# Reshaping a minibinder against a HesB/YadR/YfhF family protein

The target, a HesB/YadR/YfhF family protein from Bacilli: MKFSVSTEAAKWFIDEFDLEPDAHVRFLTKIYGGIPTVYPDYYLGMSVGEKGDAIFKVVVENIIFYIDNRDAWLLDEYNLNIELRKDEVEYIFTKSEDK

The starting minibinder: EVRYRQPDRHVEIPLPNGVREIFWFPDDPPGNARILIRIAEQGDYEVLRYFAQNIPARNREEALAAVERKFPDDPEVQRLVREARAAQ

Here is the predicted structure of the unmutated complex.
């Protein structure tokens, strides 16, 4: 999938941020204070509670996770899959195979 | 494929309408210093205040000293560093 959040990762976000059902988790680009990405000068940032329409959106554990449309370019060449590994969230960028 | 682990710490900054902006950072003094310097470079003084107050106490002085030295002529940075030290 182009953009995904595993059930286990969604539960981690719920616990870490005390999310209620139907909460929105917005991902966006930042130049500091985010998760590294495959693009050296850009970090993946996050906010909770801001609603929005998005091409890249998934609903997992009644939480809405989405990438801000202004930052959809992050997935032009990569898939982003968010998973839980050994009790830590991992952000997995995989080069897209779309011709 | 490239995997990035969730950073150790975060700061939550409240915004209007109940929005919570999340900033991630590593739990190490050089990493904390680099983030404070980057924030000061952008002139994001409200964010700088939140970070200075939420860096783990054991890392805080090293990070504060670094940003203080980097911006000796910025009165907002100097003020925020003094405030953070006084709060310790």
């Amino acid at each position: 999938m182009k953009f995904s959040v595993s059930t286990e990762a969604a539960k981690w976000f719920i616990d870490e941020f005390d999310l209620e059902p139907d909460a929105h988790v917005r991902f966006l680009t930042k130049i500091y204070g985010g998760i590294p990405t495959v693009y050296p000068d850009y970090y993946l940032g996050m906010s909770v509670g801001e609603k929005g329409d998005a091409i890249f959106k998934v609903v997992v554990e009644n939480i809405i996770f989405y990438i801000d449309n202004r930052d959809a370019w992050l997935l032009d060449e990569y898939n982003l899959n968010i998973e839980l590994r050994k009790d830590e969230v991992e952000y997995i960028f995989t080069k897209s195979e779309d011709k | 494929e490239v995997r990035y682990r969730q950073p150790d710490r975060h700061v939550e900054i409240p915004l209007p309408n109940g929005v919570r902006e999340i900033f991630w950072f590593p739990d190490d003094p050089p990493g904390n210093a680099r983030i404070l310097i980057r924030i000061a470079e952008q002139g994001d003084y409200e964010v700088l205040r939140y970070f200075a107050q939420n860096i783990p106490a054991r890392n805080r002085e090293e990070a504060l000293a670094a940003v203080e030295r980097k911006f000796p002529d910025d009165p907002e940075v100097q003020r925020l560093v003094r405030e953070a030290r006084a709060a310790q």

All structures and binding effects described here are computed predictions, not measurements.

## The first strand and its loop

Does binder Y4 need its hydroxyl? The mutation Y4->F removes it from a ring that lies against target P36, T37 and F93 and hydrogen-bonds to the T37 backbone.

Result: Predicted binding is essentially unchanged, so the starting design remains the current lead. Phenylalanine loses that bond but keeps the packing and adds target V38, suggesting the hydroxyl is dispensable.

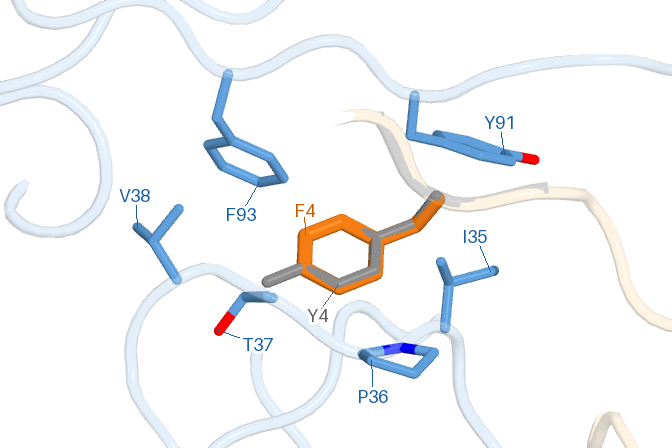
Y4->F near target P36, T37, V38 and F93, with the old side chain gray, the new one orange and target residues blue. Throughout, dashed lines are the polar contacts of just the one model drawn; the discussion ignores those that don't recur across predictions.

What does Q6->W do? Binder Q6, in the following loop, touches target W12, V89 and Y91, and hydrogen-bonds to Y91.

Result: The mutation is predicted to weaken binding and is dropped. Tryptophan reaches target F13, F27, L44 and M46 but loses the Y91 bond, while binder W24 leaves target W12 and F17. Its bulk probably disturbs the neighbouring fit.

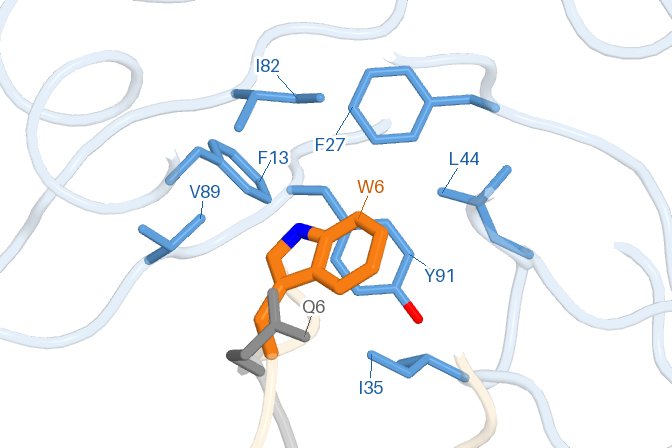
Q6->W among target F13, F27, L44, V89 and Y91.

## Across the strands and helices

What follows from H10->Y + R38->E? Binder H10, on the second strand, rests on target helix residues E16 and F17. Binder R38, on the first helix, touches target Y32 and hydrogen-bonds to the I31 backbone.

Result: The pair is predicted to strengthen binding and becomes the current lead. Y10 adds a hydrogen bond to target E16, while E38 keeps Y32 but loses the I31 bond. The new bond may explain the gain, though neither mutation is tested alone.

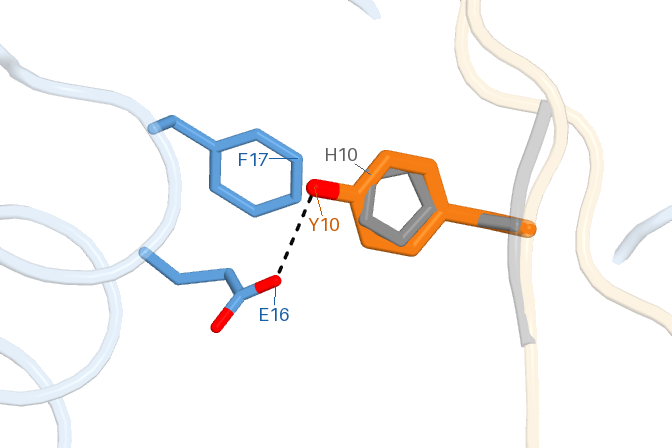
H10->Y beside target E16 and F17.

How does V2->F + Y4->F + E38->F fare? Binder V2 touches target V38, Y4 lies along target P36 to V38 and F93, and E38 meets target Y32.

Result: Binding is predicted to weaken, and the current lead stays. F2 adds target Y78 and F38 adds target I31, but binder Q42 loses I31 and Y32. Since Y4->F alone is neutral, crowding from the other rings is a plausible cause.

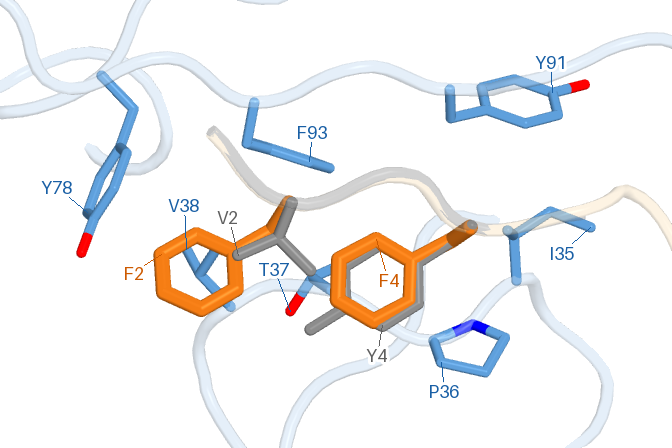
V2->F and Y4->F with target P36, V38, Y78 and F93.

What about V19->N + W24->T, on the third strand? Binder V19 touches target E50, and W24 sits among target W12, F17, G34, I35 and M46.

Result: This step is predicted to weaken binding greatly and is discarded. N19 and T24 hydrogen-bond to the backbones of target E50 and G34 respectively, but the tryptophan's packing disappears. That lost hydrophobic surface is the likelier cause, although the step does not separate the two mutations.

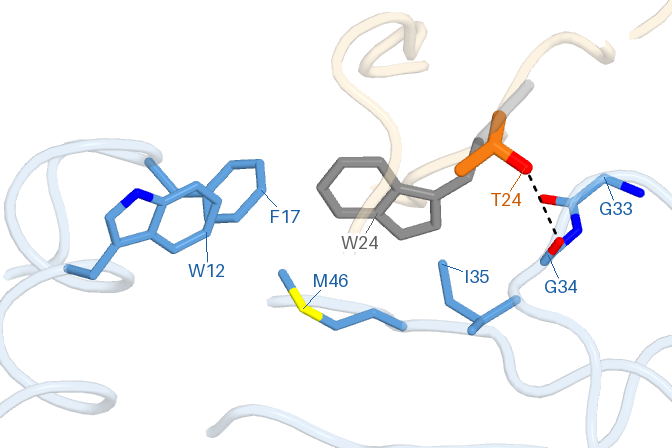
W24->T amid target W12, F17, G34, I35 and M46.

Where does R3->P + F23->Y + I35->S take the design? Binder R3 forms a salt bridge with target E90 and touches I92, close to the like-charged R85. Binder F23 meets target Y32 and G33, and the binder's own I35 also touches Y32.

Result: The trio is predicted to weaken binding and is left behind. Y23 gains a hydrogen bond to target K30, but P3 loses the salt bridge and S35 makes no lasting contact. Either loss could matter, as could proline's poor fit in strands.

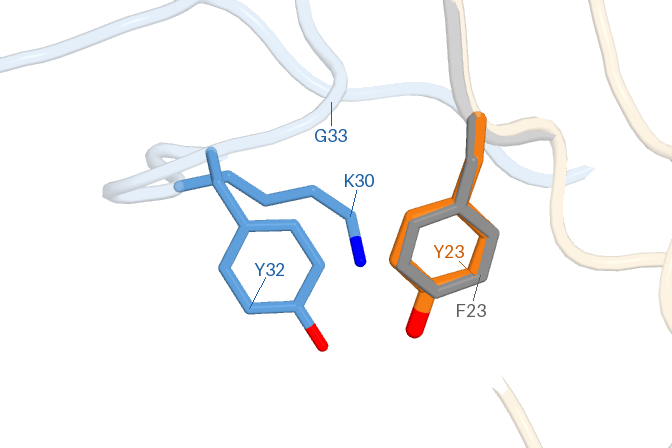
F23->Y next to target K30, Y32 and G33.

Does E1->G matter at the binder's tip, where glutamate leans on target I92 and T94?

Result: Glycine is predicted to strengthen binding and joins the current lead. It only grazes target F93 and T94, so the contacts do not explain the gain.

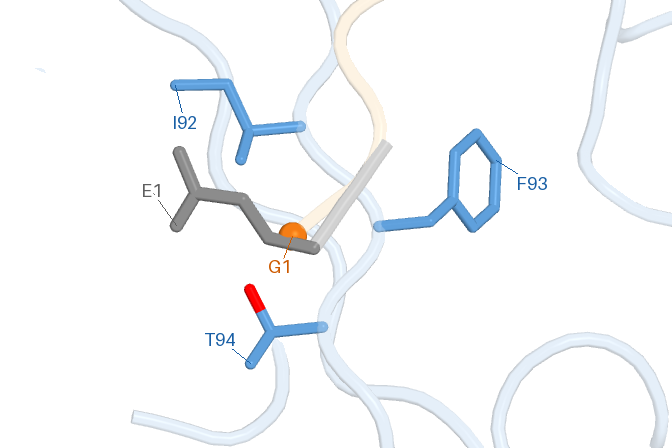
E1->G alongside target I92, F93 and T94.

How do the binder's helices respond to E38->R + I39->A + F51->L? E38 and I39 both touch target Y32, while F51 has no consistent target contact.

Result: Together they are predicted to strengthen binding, and all three are carried forward. R38 recovers its hydrogen bond to the target I31 backbone. A39 still touches target Y32, L51 brushes it, and binder V47 regains it. Smaller side chains may let the helices settle around that ring.

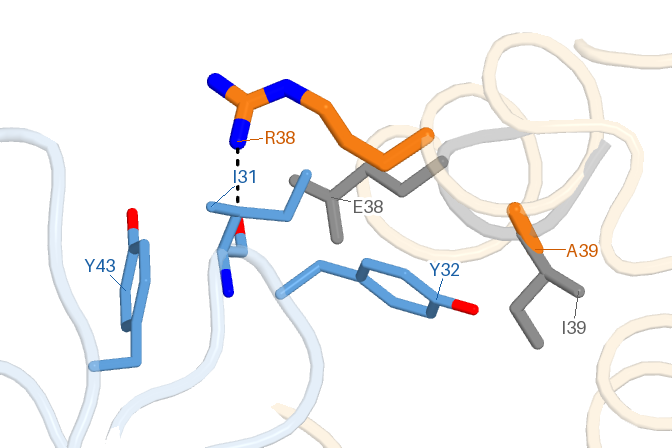
E38->R and I39->A by target I31, Y32 and Y43.

## Side chains along the strands

What comes of Y4->A + V47->N? Binder Y4 covers target P36, T37, V38 and F93, and V47, on the second helix, rests against target Y32.

Result: The combination is predicted to weaken binding and is not kept. A4 retains its backbone pairing with target Y91 but packs only against P36, while N47 hydrogen-bonds to target Y32. Lost nonpolar contact at either site could be responsible.

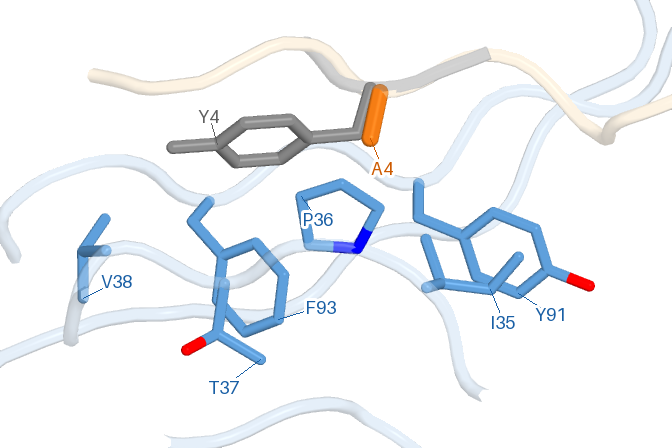
Y4->A facing target P36, T37, V38 and F93.

And Y4->I + I22->Y? Binder Y4 starts with those same neighbours, while I22, on the third strand, contacts target F17 and M46.

Result: Predicted binding holds about level, leaving the current lead in place. I4 keeps target P36, T37 and F93, and Y22 adds target V48. Position 4 seems to accept a sizeable nonaromatic side chain, unless the two effects cancel.

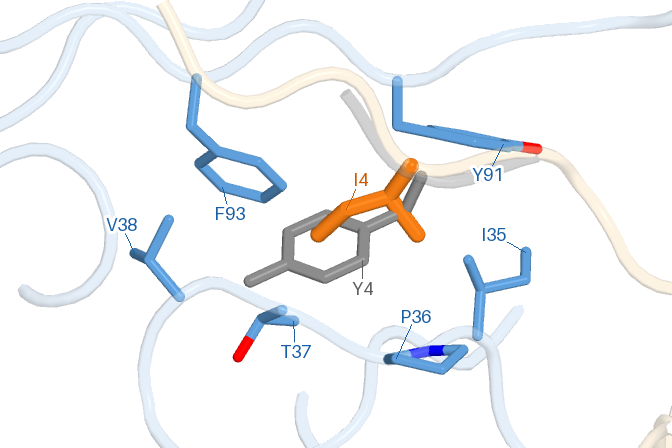
Y4->I with target P36, T37 and F93.

What happens with R20->L + E21->D + I22->V? Binder R20 touches target V48 and hydrogen-bonds to the F17 backbone, E21 forms a salt bridge with target K30, and I22 meets target F17 and M46.

Result: Little change in binding is predicted, and none is adopted. L20 loses arginine's side-chain contacts, but D21 keeps the salt bridge and V22 the packing. Backbone pairing with target M46 and V48 survives, which may explain the tolerance.

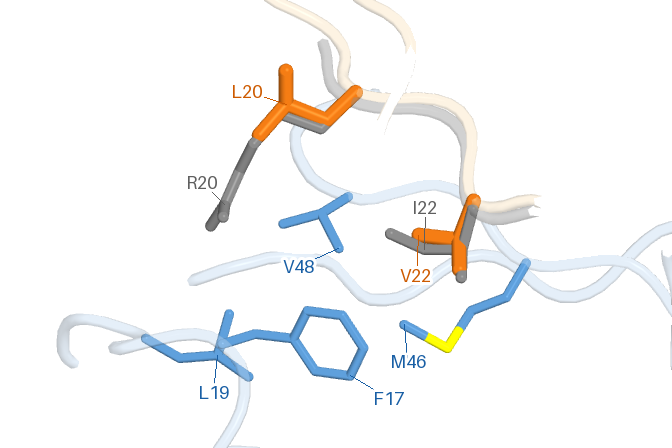
R20->L and I22->V near target F17, L19, M46 and V48.

Does V19->I make a difference where binder valine touches target E50?

Result: Binding is predicted to stay much the same, and valine remains. Isoleucine meets only that same glutamate, so its extra carbon apparently finds nothing more to cover.

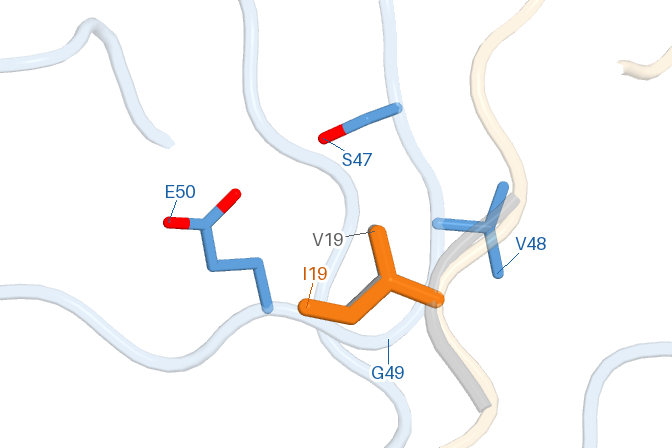
V19->I beside target V48, G49 and E50.

What does a charge do in Y10->K? Binder Y10 lies against target E16 and F17 and hydrogen-bonds to E16.

Result: The predicted effect is about neutral, so tyrosine stays. Lysine forms a salt bridge with target E16 and still touches F17, apparently offering a similar mix of polar tip and nonpolar body.

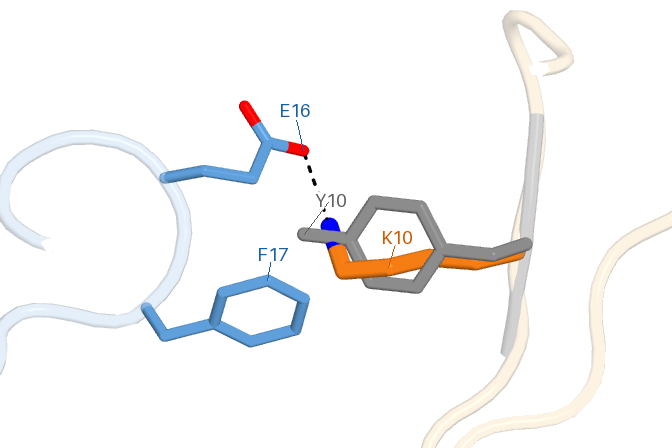
Y10->K against target E16 and F17.

## The binder's loops and the surroundings of target Y32

How does Q6->F + P7->Y + D44->Y play out? Binder Q6 touches target W12, I35, V89 and Y91, hydrogen-bonding to the last. Binder P7 meets target I35, and D44 hydrogen-bonds to target Y32.

Result: Binding is predicted to weaken sharply, and the step is rejected. F6 and Y7 have no stable hold on the target, and Y44 only skims Y32. The loop may shift when it gains two rings and loses its rigid proline, but no single mutation can be blamed.

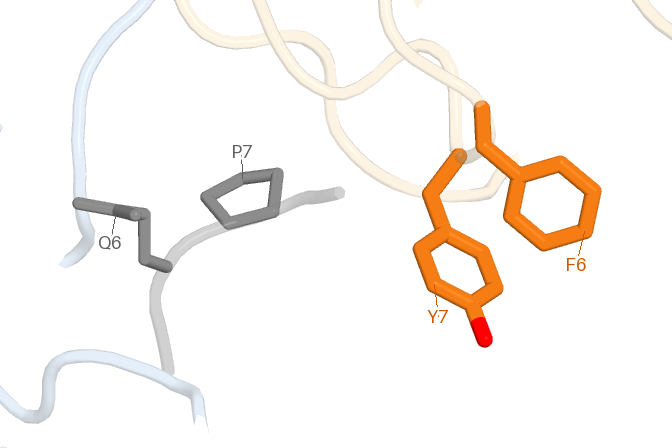
Q6->F and P7->Y, with the old binder overlaid on the new pose and no target residue near enough to draw.

What does A39->I do alone? It restores the starting residue where binder alanine now touches target Y32.

Result: This mutation is predicted to weaken binding greatly, so alanine stays. Isoleucine still touches Y32, but binder Q6 loses target I35 and its backbone bond to target V89, and binder R5 loses packing against target E88. The larger side chain may shift how the whole binder sits, which suggests alanine contributes to the earlier three-mutation gain.

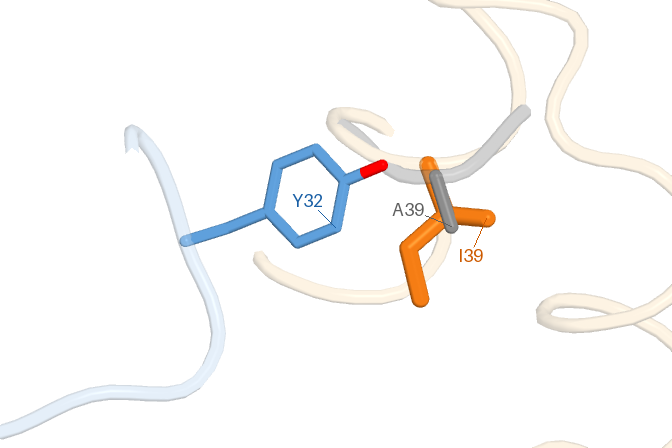
A39->I next to target Y32.

What is the effect of Q6->F + R20->L + R38->M? These binder side chains hydrogen-bond to target Y91, the F17 backbone and the I31 backbone, respectively.

Result: The step is predicted to weaken binding by a large margin and is set aside. All three bonds vanish, although F6 nestles among target W12, F13, I35, V89 and Y91, and M38 touches target I31 and Y32. Earlier combinations tolerate losing either arginine, so suspicion falls on position 6, in line with Q6->W.

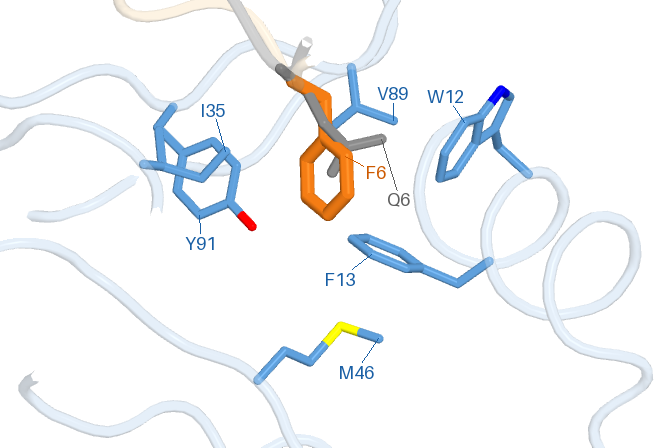
Q6->F among target W12, F13, I35, V89 and Y91.

## The whole interface

The best design carries E1->G + H10->Y + I39->A + F51->L, which together are predicted to strengthen binding greatly over the start, with a confidently modelled interface.

Its sequence: GVRYRQPDRYVEIPLPNGVREIFWFPDDPPGNARILIRAAEQGDYEVLRYLAQNIPARNREEALAAVERKFPDDPEVQRLVREARAAQ

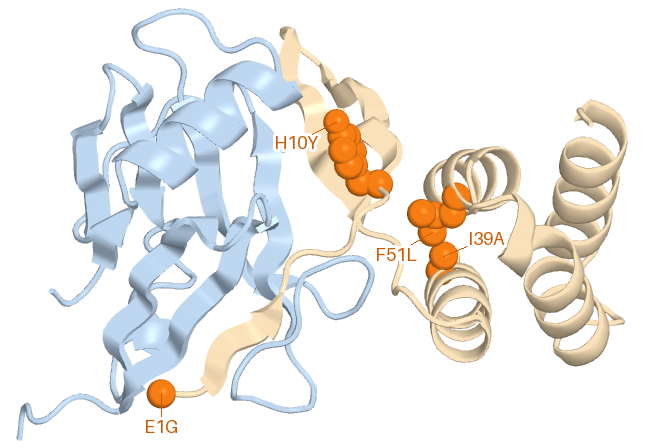
The final complex, with the target pale blue, the binder pale orange and side chains that differ from the start as orange spheres.

The predictions favor a binder whose first strand and loop pair backbones with target V89, Y91 and F93, and whose third strand pairs with target G33, M46 and V48. On that frame, they favor a sizeable hydrophobic or aromatic residue at binder position 4, glutamine at 6, and tyrosine or lysine at 10 to engage target E16 and F17. Binder W24 appears to supply important packing, while positions 19 to 22 tolerate several substitutions. The best design also keeps salt bridges from binder R3, R5 and E21 to target E90, E88 and K30, and has glycine at position 1.

Around target Y32, the clearest predicted preference is for small alanine at binder position 39, accompanied in the best design by R38, D44 and V47. The predictions disfavor aromatics at 6 and isoleucine at 39. On the less certain evidence of combined mutations, they also argue against proline at 3 and small side chains at 4 or 24.